The starting design was a 68-residue, three-helix minibinder set against a VOC family protein from Roseibium.

Target sequence: MPIVSLENTITLALSVRDRHASAKWYADNLGFELLYHADEAGWSELQTLTEGVTLGLGEQVEPAPGNMVPVFGIADISSARAALEKAGVKFDGDTETIEGMVSTATFYDPDGNALMLAQDLSK

Starting binder: SLEERKKKAFNLYVASVYMLGQAQKNGKSMEEVAERFLKVFKEEFGDLIDVEEVRKNLERIIEARKAQ

Predicted structure:
Amino acid sequence: MPIVSLENTITLALSVRDRHASAKWYADNLGFELLYHADEAGWSELQTLTEGVTLGLGEQVEPAPGNMVPVFGIADISSARAALEKAGVKFDGDTETIEGMVSTATFYDPDGNALMLAQDLSK
Amino acid sequence: SLEERKKKAFNLYVASVYMLGQAQKNGKSMEEVAERFLKVFKEEFGDLIDVEEVRKNLERIIEARKAQ
């Protein structure tokens, strides 16, 4: 039995050198559908062919290979964090909350790979 | 629609937290990343979210990461 109940939504956050070129590459080669470009923020998002899974592209000058971080949706981030910490999981800083909007938390697996939780607070 | 705007704001906030981590990892300015996202939050979502709360949260994340 899992100690937390993840939702069936994931954003795969990825850093790339050229967001517009990468968005085309994923569309042409994997059939992903562009949802939007937020050019001022340097972020784009694509719907993958897997329901509930999107790909987020963040623009950086020298993105390192292996930079992807999965962001799991969760209904109750406070309860999930408490259970994970009790099990010995390490978190990066405090859970950050924008009231009425979102809470996020970053944690690490035993090998130091980063993962994130995101709770929708807009109801 | 309002729901679409709320979802985009949610996605962009999550993106900002991820991108701060990437900037730090790559030796780039976290402050510059935060300001780019804050401009978008202010200009496109200022009627939906407390932009000053977002600013404080991003600054807190930056300070915590610098202390590591």

Nothing was tested at the bench, so every structure and every effect on binding here is a model's prediction.

Helix 1 lay across the target's strands, with binder Phe10 against target Val102 and binder Leu12, Ala15 and Met19 around target Trp43. Binder Tyr18 nestled among target Ala13, Leu14, Trp43 and Val69, hydrogen bonding to Ser15 and Asn67. Helix 2 met the target's Glu40 and Ala41, while helix 3 ran past its acidic Asp92, Glu96 and Glu99 and hydrophobic Ile98. Each candidate below carried swaps in the binder and was compared with the current lead, initially this design.

With Tyr13→His, Ala23→Gly and Phe37→Val, predicted affinity fell sharply. The model could not place this candidate reliably. Binder Tyr13 had rested on target Ile98, Val102 and Thr104, and Phe37 on target Ala41. A more polar ring and a smaller side chain may have covered these surfaces poorly, while glycine tends to loosen a helix.

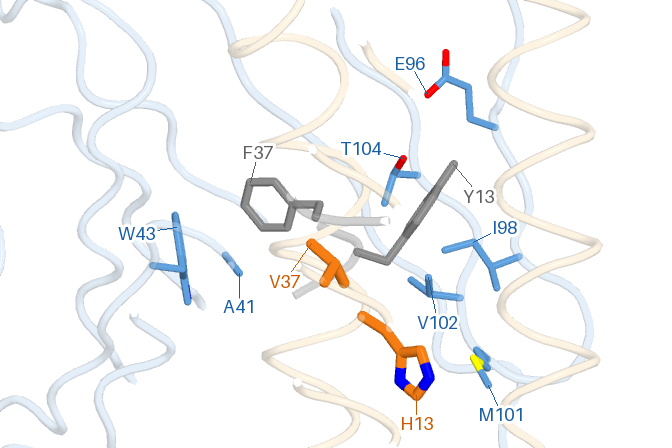
Tyr13→His and Phe37→Val near target Ile98, Val102 and Ala41, with old side chains gray, new ones orange and target residues blue. Each close-up shows one of several predicted models, with close polar atoms joined by dashes; the text follows the consensus of the predictions, so the two can differ.

Arg36→Glu, Phe37→His and Ile61→Phe greatly destabilized the modelled complex. Binder Glu36 lost arginine's hydrogen bond to the backbone of target Glu40 and brought a negative charge to an acidic patch. His37 gained a bond to the backbone of target Ala41, but Phe61 only grazed target Glu96, and binder Leu12 and Tyr18 lost touch with target Trp43.

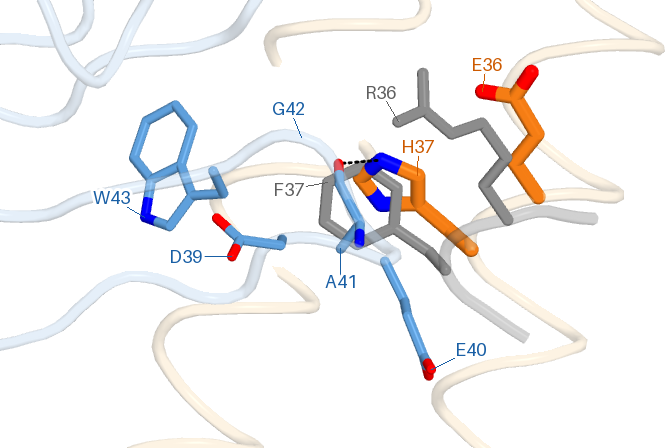
Arg36→Glu and Phe37→His beside target Glu40, Ala41 and Trp43.

Applied to the current lead, Gln22→Lys, Arg36→Met and Arg65→Trp were predicted to strongly disfavor binding. No dependable pose emerged. Methionine could not replace binder Arg36's side-chain hydrogen bond to target Glu40, nor tryptophan Arg65's salt bridge to target Asp92, so losing both positive charges plausibly hurt.

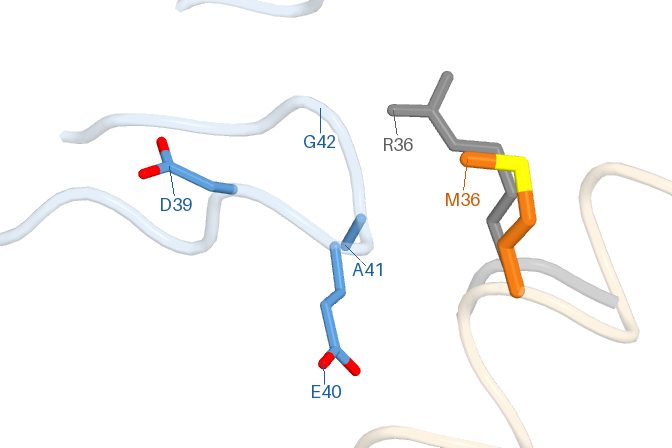
Arg36→Met beside target Asp39, Glu40 and Ala41.

Affinity was expected to drop steeply with Leu12→Ile, Asn26→Pro and Asn57→Leu. Binder Ile12 only brushed target Trp43, where leucine had sat snugly. Pro26 traded a hydrogen bond to target Gln60 for contact with Glu62, and may have strained the end of helix 1. Leu57 lay along target Glu96, Thr97 and Ile98 but gave up asparagine's bond to the Thr97 backbone.

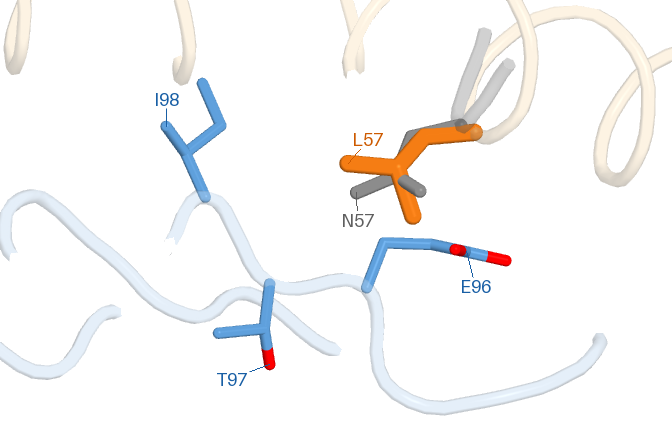
Asn57→Leu against target Glu96, Thr97 and Ile98.

The computed outcome of Met19→Phe, Arg65→Glu and Gln68→Arg was a far less stable complex, with no trustworthy placement. Binder Met19 had fitted among target Trp43, Gly58 and Gln60, where a rigid ring may fit less easily. Arg65 and Gln68 had both engaged target Asp92, which a glutamate at 65 would be expected to repel.

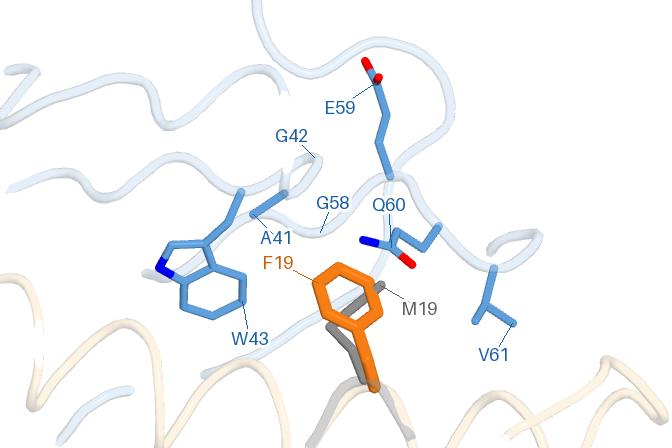
Met19→Phe among target Trp43, Gly58 and Gln60.

Ile49→Lys with Arg60→Ile favored binding in the prediction, and this candidate became the current lead. Binder Lys49 kept the contact with target Met101 and added a hydrogen bond to the backbone of Glu99. Ile60 gave up a salt bridge to target Glu96 and found no lasting partner. Binder Asn57 now bonded to the backbone of target Glu99, and Leu58 reached target Ile98, suggesting that helix 3 had settled differently. Neither swap could be credited alone.

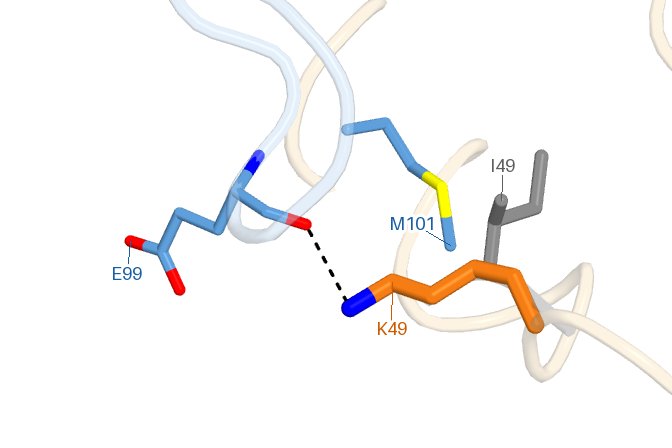
Ile49→Lys beside target Glu99 and Met101.

With Asn11→Arg, Tyr13→Leu and Lys49→Ile, predicted affinity rose, and all three were carried forward. Binder Asn11 had simply rested against target Glu45, whereas the longer, charged arginine formed a salt bridge with it and hydrogen bonded to target Thr11 and Thr54. Leu13 kept tyrosine's hydrophobic partners, target Ile98, Met101 and Val102. Restoring Ile49 sacrificed the bond to target Glu99, so the lysine was evidently dispensable in this setting.

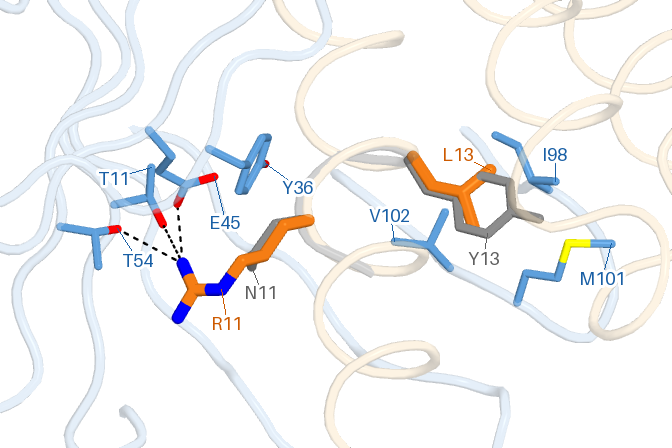
Asn11→Arg and Tyr13→Leu with target Thr11, Glu45, Thr54, Ile98, Met101 and Val102.

Lys8→Phe, Leu13→Trp and Val40→Ile severely destabilized the predicted complex. Binder Phe8 and Ile40 kept their predecessors' partners, and Trp13 reached further, touching target Glu96 and hydrogen bonding to Thr104. However, binder Arg11 lost its bonds to the target threonines, and Leu12 left target Tyr36. The added bulk may have shifted helix 1, gaining contacts on one side at the other's expense.

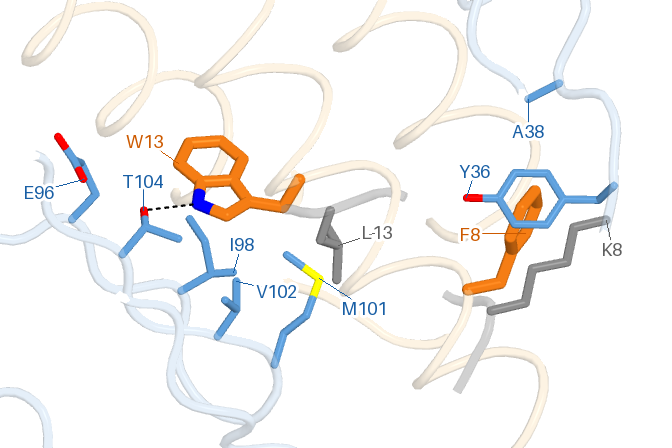
Leu13→Trp and Lys8→Phe near target Ile98, Thr104 and Tyr36.

Made on the current lead, Arg11→Lys, Asp50→Ile and Asn57→Arg were computed to disfavor binding heavily. The binder's position became uncertain. Lysine kept the charge but probably could not span target Thr11, Glu45 and Thr54 as arginine's broad tip had. Binder Asn57 had lain against target Ile98 and Glu99, while Asp50 had scarcely met the target.

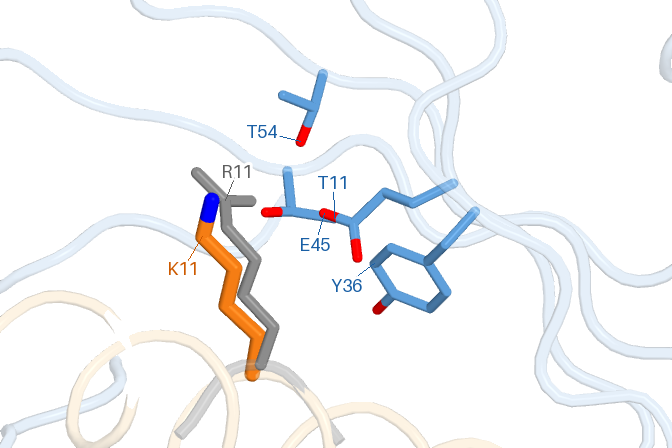
Arg11→Lys laid onto the earlier design's pose, near target Thr11, Glu45 and Thr54.

Expected affinity was much lower with Phe10→Val, Val17→Ser and Leu58→Gln, and the model settled on no credible arrangement. Binder Phe10 had covered target Val102, Gln119 and Asp120, and Leu58 had leaned on target Ile98, which Val17 just skimmed. Every swap removed hydrophobic surface, a likely cost to the interface and perhaps to the binder's fold.

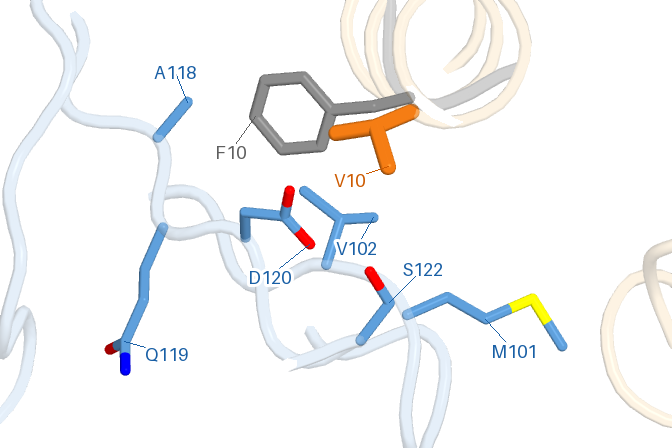
Phe10→Val laid onto the earlier design's pose, near target Val102, Gln119 and Asp120.

The modelled outcome of Ala15→Asn and Ser16→Thr was a greatly weakened complex. Binder Asn15 still touched target Trp43, and Thr16 lost serine's faint contact with target Ile98. Hydrogen bonds from binder Arg11 to target Thr11 and from binder Gln22 to target Ser15 disappeared. Crowding against the tryptophan was possible, but the contacts did not explain so large a loss.

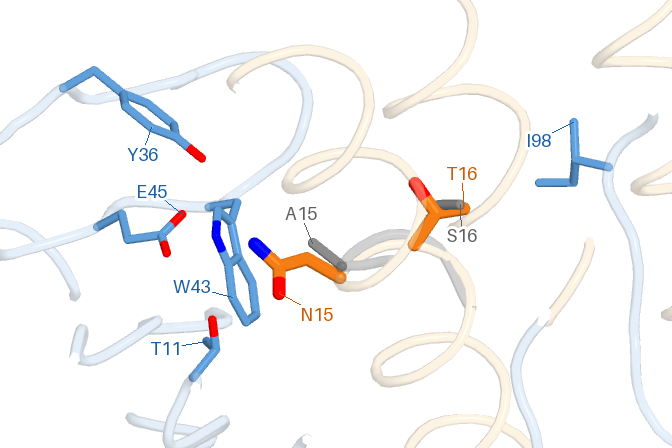
Ala15→Asn and Ser16→Thr near target Trp43 and Ile98.

Leu12→Ala, Gln22→Arg and Asn57→Ile strongly disfavored predicted binding, leaving no convincing pose. Alanine was probably too short to cover target Tyr36 and Trp43 as binder Leu12 had. The other swaps replaced Gln22, which had hydrogen bonded to target Ser15, and Asn57, which had adjoined target Ile98 and Glu99.

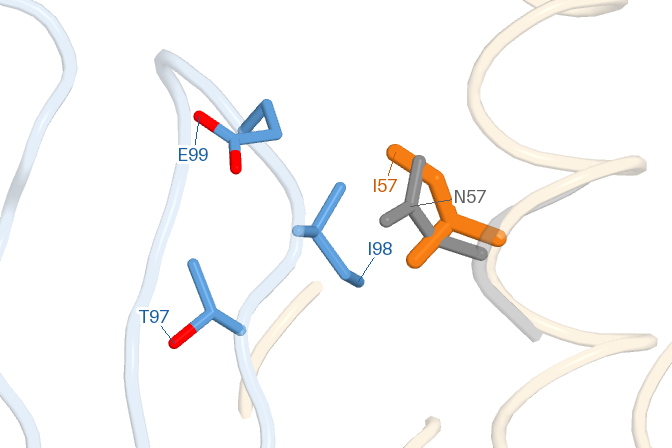
Asn57→Ile beside target Thr97, Ile98 and Glu99.

With Val17→Met, Gly21→Arg and Glu53→Arg, computed affinity increased, making this candidate the current lead. Binder Met17 settled onto target Ile98 and Thr104, which valine had hardly reached. Where glycine had offered no side chain, Arg21 formed a salt bridge with target Asp92, lay against Thr106 and hydrogen bonded to Tyr108. Binder Arg53 put a positive charge in place of a negative one beside target Glu99, and Asn57 regained its bond to that residue's backbone. Each swap suited its surroundings, though their shares of the gain were not separated.

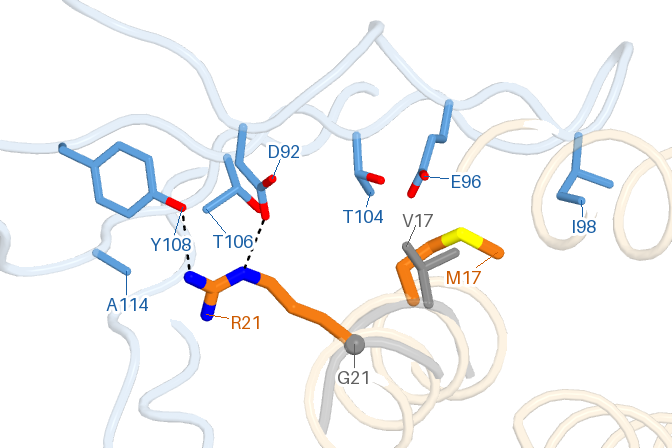
Val17→Met and Gly21→Arg with target Ile98, Thr104, Asp92, Thr106 and Tyr108.

Tyr18→Phe, Lys39→Arg and Arg65→Ala destabilized the modelled complex. Binder Phe18 kept the ring's hydrophobic neighbours but, lacking the hydroxyl, lost the hydrogen bonds to target Ser15 and Asn67. Arg39 did not keep lysine's salt bridge to target Glu40, and Ala65 dropped the one Arg65 had been making to target Glu96. Any of these polar losses could have contributed.

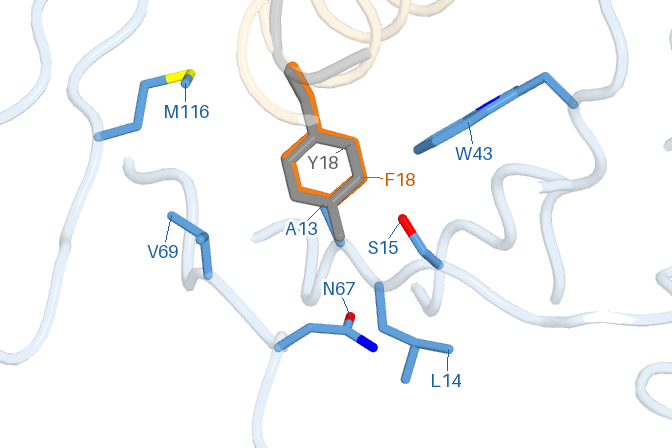
Tyr18→Phe among target Ala13, Leu14, Ser15, Trp43, Asn67 and Val69.

Applied to the current lead, Gln22→Leu, Arg53→Leu and Asn57→Thr were expected to disfavor binding. Binder Leu22 gained contact with target Gln60, but Leu53 drew back from target Glu99, and Thr57 lost the bond to its backbone. Binder Leu13 and Leu58 also left target Ile98, suggesting a looser hold on this stretch.

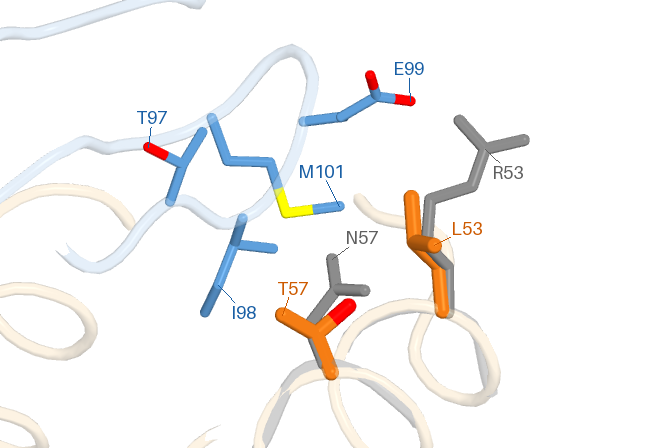
Asn57→Thr and Arg53→Leu near target Ile98, Glu99 and Met101.

Predicted affinity fell a long way with Val40→Tyr, Ile49→Val and Ile61→Arg. All three positions kept their partners, and binder Tyr40 added target Ala38, but Arg61 formed no salt bridge with neighbouring target Glu96. Elsewhere, binder Leu13, Met19 and Phe37 lost target Ile98, Gly58 and Ala41 respectively, while other contacts appeared. These mixed changes left the size of the drop unexplained.

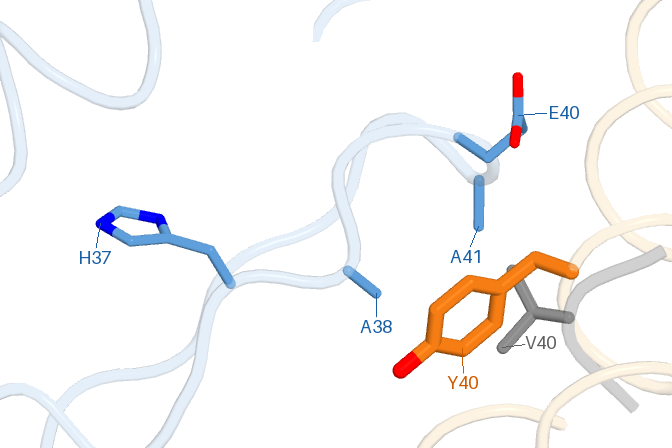
Val40→Tyr beside target Ala38, Glu40 and Ala41.

The computed outcome of Arg21→Met, Ile49→Val and Arg65→Ala was a much less stable complex. Binder Met21 turned to target Val69 and Met116, abandoning Asp92, Thr106 and Tyr108. Ala65 lost the salt bridge to target Glu96, while Val49 still touched target Met101. Removing both arginines from this acidic edge probably cost more than the new hydrophobic contact returned.

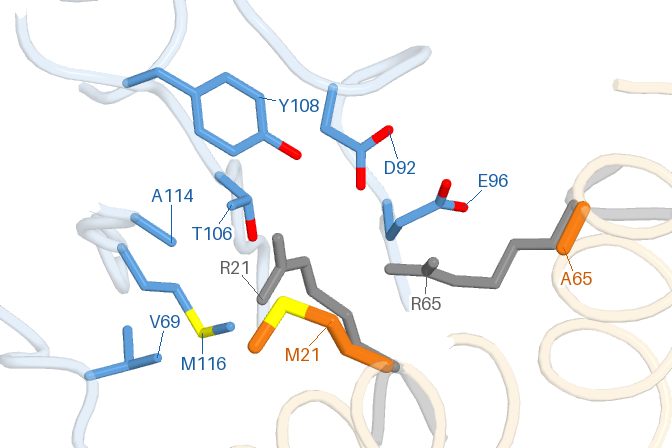
Arg21→Met and Arg65→Ala near target Asp92, Glu96, Tyr108 and Met116.

The best design overall carried Asn11→Arg, Tyr13→Leu, Val17→Met, Gly21→Arg, Glu53→Arg and Arg60→Ile. It was predicted to bind far better than the start, with a confidently modelled interface.

Final binder: SLEERKKKAFRLLVASMYMLRQAQKNGKSMEEVAERFLKVFKEEFGDLIDVERVRKNLEIIIEARKAQ

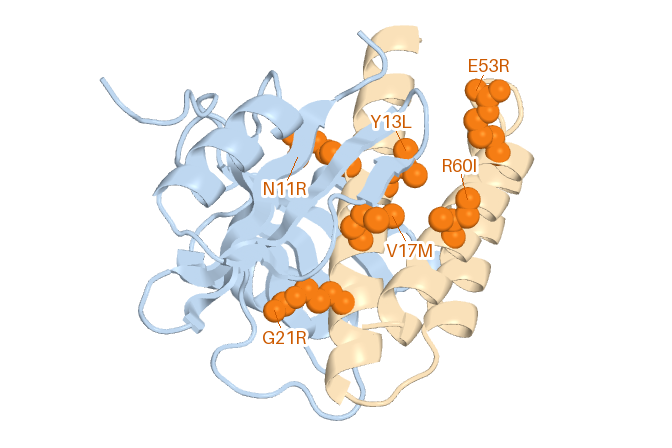
The whole final complex, with the target pale blue, the binder pale orange and side chains that differ from the start as orange spheres.

Since swaps always came in groups, the preferences at single positions remained inferences. The predictions favored a hydrophobic face on helix 1: binder Phe10 against target Val102, Leu12, Ala15 and Met19 around target Trp43, and Leu13 and Met17 over target Ile98, supported by Leu58 from helix 3. At binder position 18 they favored tyrosine, whose ring met a hydrophobic patch while its hydroxyl reached target Ser15 and Asn67.

Around that core, they favored positive side chains facing the target's acids: binder Arg11 at Glu45, Arg21 at Asp92, Arg36 and Lys39 at Glu40, Arg53 at Glu99 and Arg65 at Glu96. Binder Asn57 supplied a small polar group for the target's backbone, and every candidate that replaced it fared worse. Positive charge was not needed everywhere, since the lead improved while shedding binder Arg60 and later Lys49. The predictions argued against shrinking binder Phe10 or Leu12, enlarging Ala15 or Met19, putting tryptophan at 13, and neutralizing or reversing the charges at 21, 36 and 65, even when a candidate picked up new contacts in exchange.